# Mutations in a minibinder against the PARN R3H domain

The target was the R3H domain of human poly(A)-specific ribonuclease (PARN).

Target sequence: KKFIDQVVEKIEDLLQSEENKNLDLEPCTGFQRKLIYQTLSWKYPKGIHVETLETEKKERYIVISKVD

Starting minibinder sequence: SSDLEEILRLIEEIEEDDDIKKIGDKILRIIELAKREGADDEYIERLLSIYETWVEYVETDEDESEENEEALIAFIGDNARDALENIKRKKAQ

Predicted structure:
Amino acid sequence: KKFIDQVVEKIEDLLQSEENKNLDLEPCTGFQRKLIYQTLSWKYPKGIHVETLETEKKERYIVISKVD
Amino acid sequence: SSDLEEILRLIEEIEEDDDIKKIGDKILRIIELAKREGADDEYIERLLSIYETWVEYVETDEDESEENEEALIAFIGDNARDALENIKRKKAQ
Repeated sequence: KKFIDQVVEKIEDLLQSEENKNLDLEPCTGFQRKLIYQTLSWKYPKGIHVETLETEKKERYIVISKVD
Repeated sequence: SSDLEEILRLIEEIEEDDDIKKIGDKILRIIELAKREGADDEYIERLLSIYETWVEYVETDEDESEENEEALIAFIGDNARDALENIKRKKAQ
């Protein structure tokens, strides 16, 4: 399963869930996050909020949440 | 269709090609063929953006790594396959 396809599948699961409000992606490189942001802007221009957070170990990761 | 077969062949070459620096012409050829076969503008725009991302990746060296190369190749392949599927669906209508 390709890297971006796995992200999209997780987002589709998030959008169908009534219980889950957020999806935390695994930490990844800045370049990988750039590709994810590009994909999300194309596939989900509305309905989600995307932000980058840091772990206590200074690893950066994307959090996707649903918006009304 | 020989164009659709060529698009698929180019995608497979990109996904199997070890030399990331040489795939630019293949991306441009995919864009040319997709335009000729009538892919929707949104898919063409995505492929053009992907080409620009590839140019930045190979010109700057700052992001060069096996992880990033693998991600970029998958990114290119997935979006090119989306364009190919768009063409196929339009022809089936």

All structures and effects were computed rather than measured, with each outcome drawn from a comparison of predicted interfaces.

## T53F

The mutation T53F, in binder helix 3, left predicted binding about the same, and the starting design remained the incumbent. Threonine had rested against target F31 and hydrogen-bonded to target Q38, whereas phenylalanine lay against target L35 and Q38. The new packing may have roughly repaid the lost interactions.

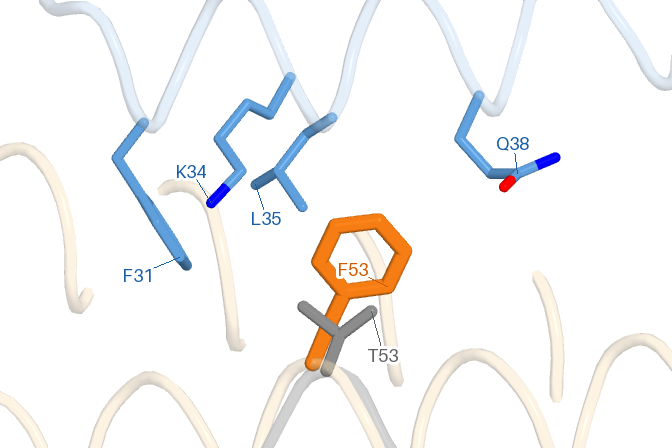
Binder mutation T53F with target F31, K34, L35 and Q38, showing the old side chain in gray, the new one in orange and target residues in blue. The close-ups each come from a single predicted structure, whose polar contacts are dashed; the text follows the consensus of the predictions, so the two can differ.

## L72I

With L72I, in binder helix 4, predicted binding was weaker. Both isomers contacted target F31, but the hydrogen bond from binder T53 to target Q38 disappeared. Isoleucine branches closer to the backbone and may have fitted this helical site less well.

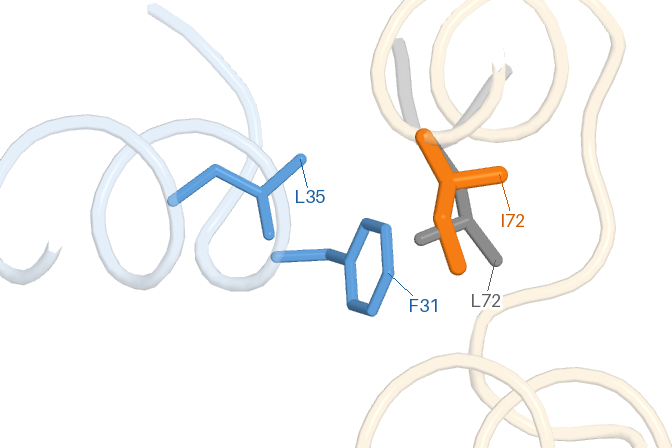
Binder mutation L72I beside target F31 and L35.

## D63E and N68W

Combining D63E in a binder loop with N68W in helix 4 was strongly disfavored by the calculation. Both original residues had touched target F31, and binder N68 had also hydrogen-bonded to target T29. The variant could not be placed reliably on the target. Crowding by tryptophan was a plausible cause, but the two mutations were not separated.

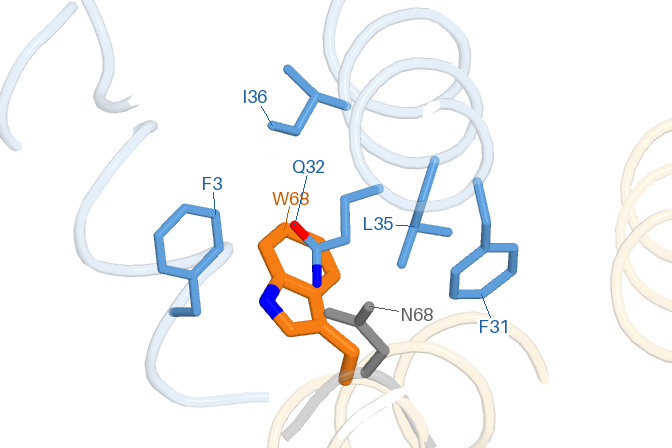
Binder mutation N68W with target F3, F31, Q32, L35 and I36, the old binder superimposed on the new pose.

## D18E

The binder loop mutation D18E had no appreciable predicted effect and was not retained. Neither acid made a persistent contact with the target. Polar contacts appeared elsewhere, including salt bridges to target K2, without any net benefit.

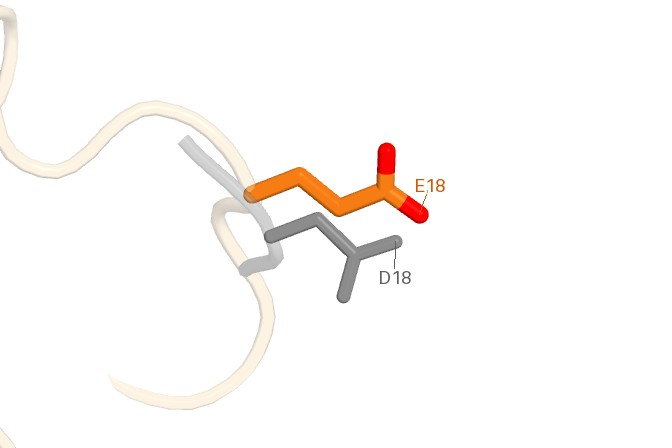
Binder mutation D18E, with no target residue near enough to be drawn.

## D63N and N79W

The modelled interface deteriorated when the loop mutation D63N was paired with N79W in helix 4. Binder residue 63 stayed against target F31. Binder N79 had only grazed target W42, while tryptophan lay against target T39 and W42 and hydrogen-bonded to the former. However, binder I50 lost target W42 and binder F75 lost target Q38. These contacts did not establish which mutation was responsible.

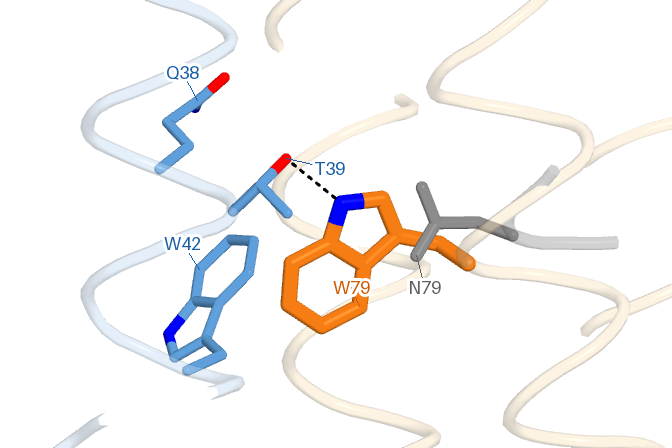
Binder mutation N79W beside target Q38, T39 and W42.

## Y57L

Y57L, in binder helix 3, was expected to reduce affinity. Leucine still reached target F31, as tyrosine had, although binder F75 lost contact with target Q38. A broad aromatic ring may have complemented the target phenylalanine better than a smaller aliphatic group.

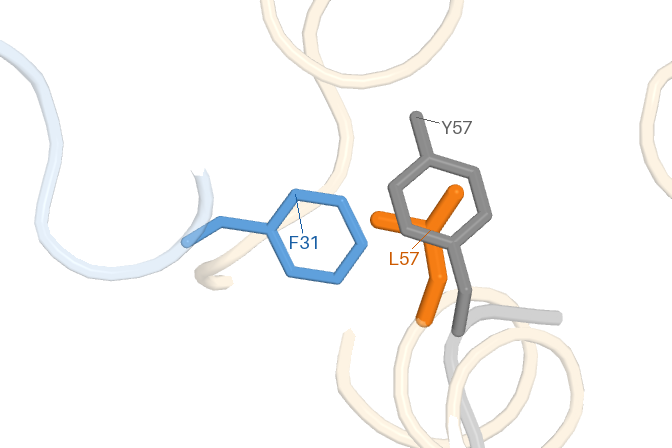
Binder mutation Y57L next to target F31.

## E67H and L72Y

Together, E67H and L72Y in helix 4 had a strongly negative predicted effect. Binder E67 had made only marginal contact with target T29 and Q32, while binder L72 had sat against target F31. No dependable binding arrangement emerged for the variant. Alongside L72I, this suggested a need for leucine's shape at position 72, although histidine could also have contributed.

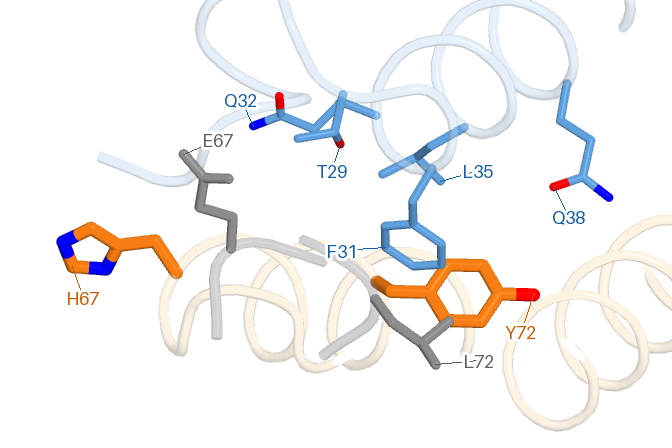
Binder mutations L72Y and E67H with target T29, F31, Q32, L35 and Q38.

## N79Y

Predicted binding was stronger with N79Y in helix 4, and this variant became the incumbent. Where asparagine had merely brushed target W42, tyrosine settled against target T39 and W42 and hydrogen-bonded to T39. Binder F75 also gained target I4 and T39. A ring bearing a hydroxyl plausibly suited this partly aromatic, partly polar patch. Tryptophan had made similar contacts in a disfavored pair, so the exact fit probably mattered too.

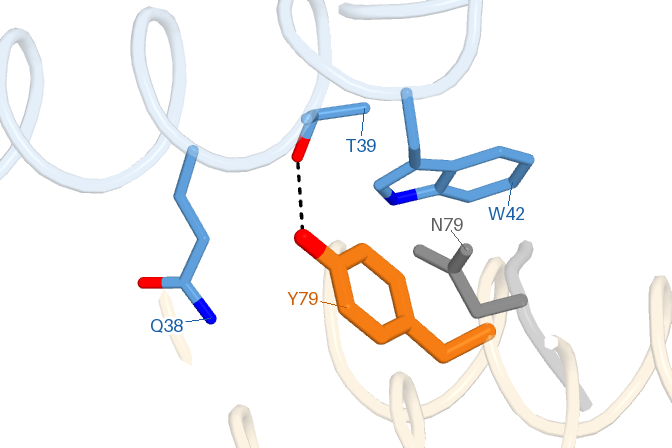
Binder mutation N79Y beside target Q38, T39 and W42.

## D63N

On its own, D63N was neutral in the calculation and was not kept. Asparagine preserved the binder loop's contact with target F31, suggesting that the negative charge was dispensable. This also pointed to N79W as the liability in the earlier pair, though the background had since changed.

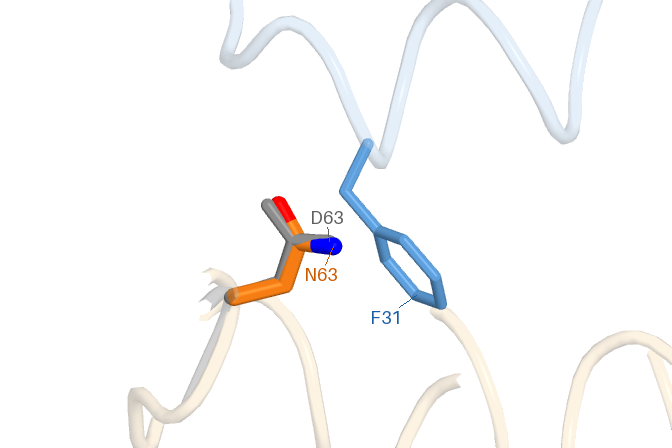
Binder mutation D63N next to target F31.

## D63L

The modelled interface improved slightly with D63L, which joined N79Y in the incumbent. Like aspartate, leucine touched target F31 from the binder loop, and a nonpolar side chain may have been a somewhat better neighbor for that ring. Elsewhere, binder D78 lost a salt bridge to target K2.

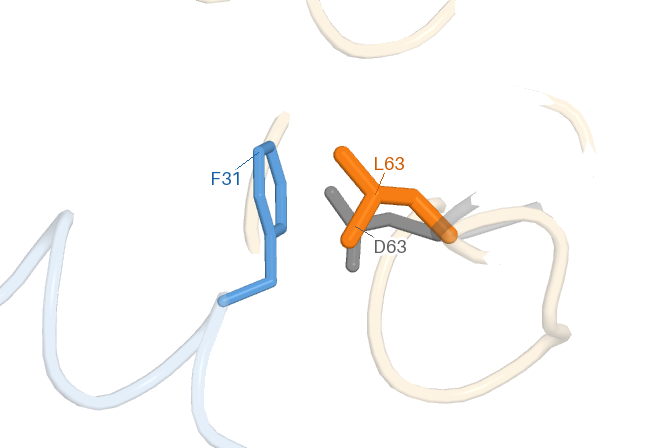
Binder mutation D63L next to target F31.

## Y79N

The reversion Y79N weakened predicted binding, so tyrosine stayed. Asparagine still met target W42 but gave up both the packing and the hydrogen bond with target T39. Binder F75 also lost target I4, I36 and T39. In this background, tyrosine appeared to support its helix 4 neighbor as well as making its own contacts.

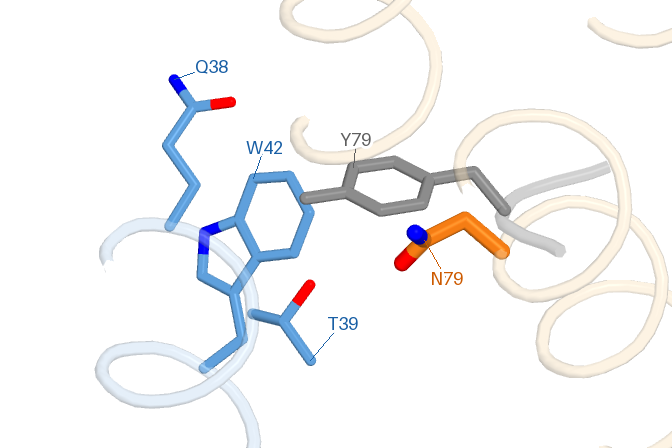
Binder mutation Y79N beside target Q38, T39 and W42.

## I50S

I50S, in binder helix 3, made little difference to predicted binding and was not adopted. In the incumbent, isoleucine only skimmed target L35 and Q38, and serine had no consistent target contact. There was apparently little to lose at this position.

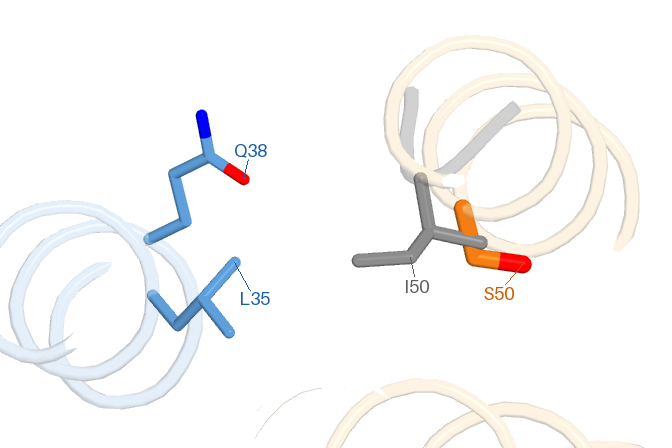
Binder mutation I50S with target L35 and Q38.

## D78F

The calculation favored D78F in helix 4, and the mutation was carried forward. Aspartate had touched target I4 while sitting close to the like charge of target D5. Phenylalanine spread across target I4, D5, V8 and K43. The gain probably reflected both relief of charge repulsion and better coverage of the hydrophobic surface formed by target I4 and V8.

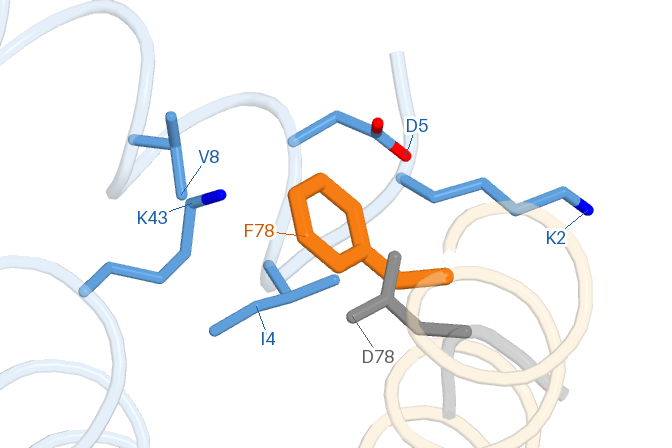
Binder mutation D78F among target K2, I4, D5, V8 and K43.

## A74V and F75I

Predicted binding was much weaker with A74V and F75I, adjacent mutations in helix 4. Binder A74 had rested on target K2, whereas valine scarcely reached target K2 and I4. Binder F75 had spanned target L35, Q38 and W42, of which isoleucine kept only L35. The binder shifted, and its R46 and S49 also lost target W42. Removal of the ring, adjacent β-branched residues in a helix, or both could have been responsible.

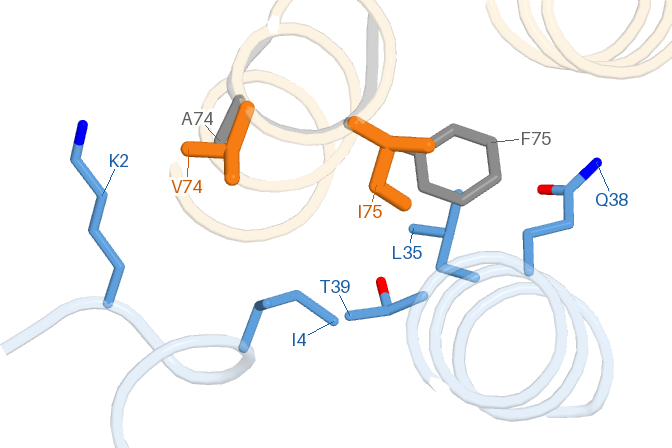
Binder mutations F75I and A74V with target K2, I4, L35, Q38 and T39, the old binder superimposed on the new pose.

## Y79A

Y79A left expected affinity essentially unchanged, and the incumbent stood. Tyrosine had contacted target T39, W42 and K43, with a hydrogen bond to T39, while alanine hardly reached W42. The contacts did not explain why this loss was tolerated. One possibility was that binder F78, absent when Y79N was tested, had made the neighboring ring less important.

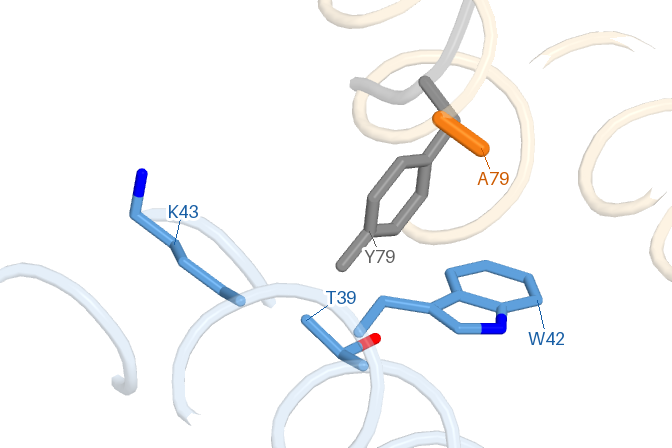
Binder mutation Y79A beside target T39, W42 and K43.

## L63N

The calculation registered no clear change for L63N, so leucine was kept. Either side chain contacted target F31 from the binder loop. This agreed with the small differences seen earlier and suggested that any preference for a nonpolar residue here was weak.

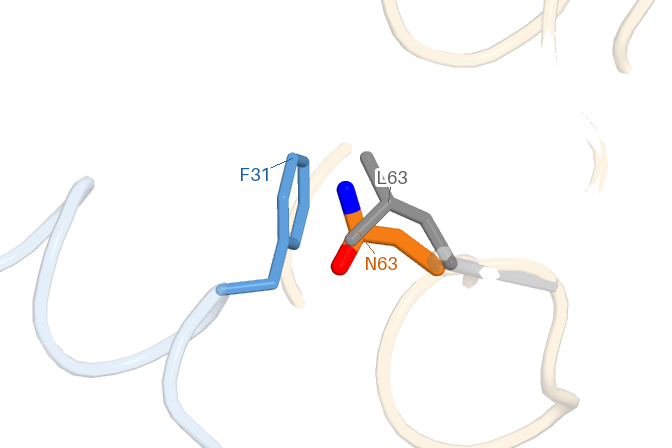
Binder mutation L63N next to target F31.

## E56Q and Y79A

The modelled interface deteriorated sharply when E56Q in helix 3 accompanied Y79A. Binder E56 had formed a salt bridge with target K34, but glutamine held no lasting target contact. Alanine at binder position 79 again gave up target T39 and K43. Because Y79A alone had been neutral in the same incumbent, loss of the salt bridge was the likely cause, although the missing tyrosine may have amplified it.

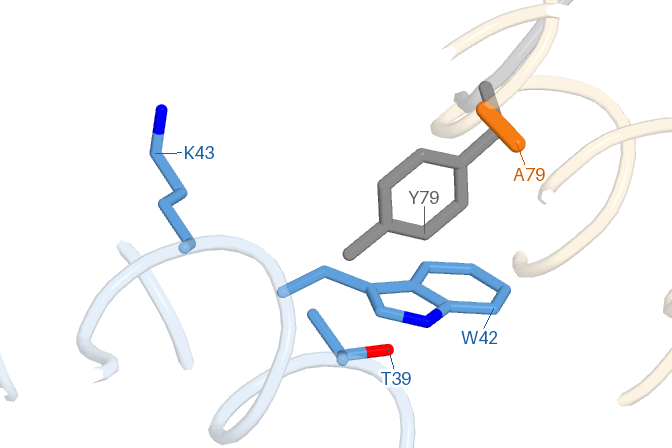
Binder mutation Y79A with target T39, W42 and K43.

## A74S and Y79N

The helix 4 pair A74S and Y79N was expected to enhance affinity, and both mutations entered the incumbent. Alanine had touched only target K2. Serine lay against target K2, F3 and I4 and hydrogen-bonded to the backbone of F3 and I4. Asparagine at binder position 79 lost target K43 but kept contact with target W42 and, this time, the hydrogen bond to target T39. A small hydroxyl group engaging backbone at the start of a target helix offered a plausible explanation, but A74S was not tested alone.

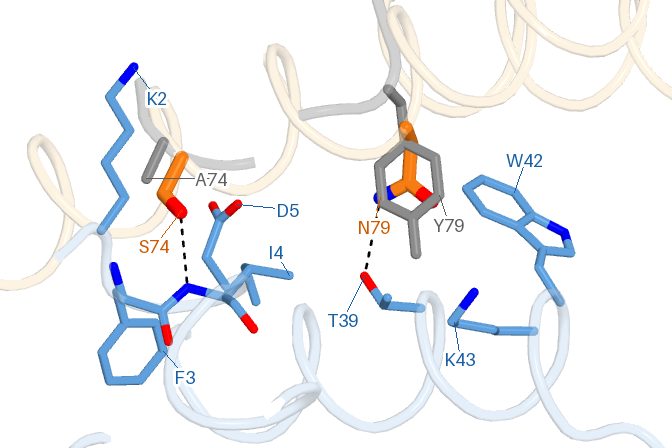
Binder mutations A74S and Y79N with target K2, F3, I4, D5, T39, W42 and K43.

## E56W and S74K

For E56W in helix 3 combined with S74K in helix 4, the predicted effect was large and negative, and neither was kept. Tryptophan leaned on target F31 and K34 but could not form glutamate's salt bridge. Lysine lost serine's hydrogen bonds to the target backbone and brought a positive charge close to target K2. Each mutation removed a specific polar interaction, so either or both may have caused the decline.

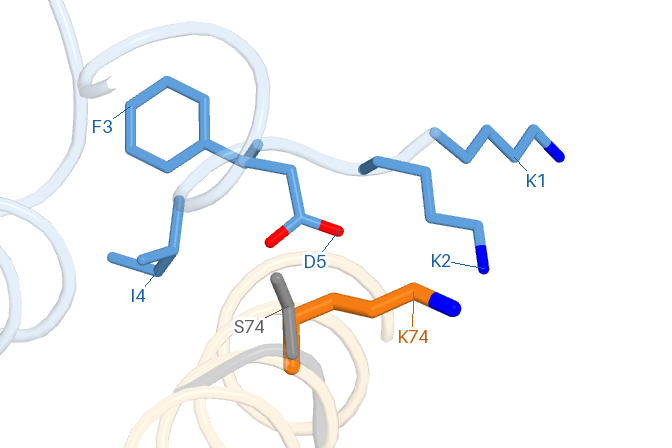
Binder mutation S74K beside target K1, K2, F3, I4 and D5.

## The design with D63L, A74S and D78F

Sequence of the best design overall: SSDLEEILRLIEEIEEDDDIKKIGDKILRIIELAKREGADDEYIERLLSIYETWVEYVETDELESEENEEALISFIGFNARDALENIKRKKAQ

This design differed from the start by D63L, A74S and D78F, with position 79 having returned to asparagine. Its predicted binding was much stronger than that of the starting design, and its interface was modelled with confidence.

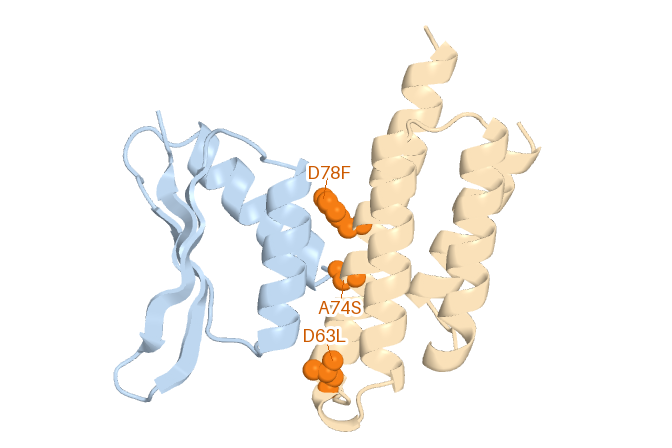
The whole final complex, with the target in pale blue, the binder in pale orange and side chains that differ from the start as orange spheres.

## What the predictions favored

Binder helices 3 and 4 carried most of the modelled interface. Target F31 was surrounded by binder T53, Y57, L63, N68 and L72, with N68 also hydrogen-bonding to target T29. In this cluster the predictions favored tyrosine over leucine at 57 and leucine over isoleucine at 72. Nearby, they favored an acid at binder position 56 to pair with target K34.

Along helix 4, the preferred design had phenylalanine at 75, spanning target L35, Q38 and W42, and another at 78, covering target I4 and V8. It also had a small hydrogen-bonding serine at 74, facing the backbone of target F3 and I4. Tyrosine helped at binder position 79 before F78 was present, but smaller residues sufficed afterward. Binder positions 18, 50 and 53 tolerated the mutations tried, and 63 showed at most a slight preference for leucine.

The predictions argued against an acid at binder position 78, close to target D5. On the less direct evidence of paired mutations, they also argued against removing the binder's charge at 56, placing large aromatics at 68 or 72, using tryptophan at 79, introducing valine or lysine at 74, and giving up the ring at 75.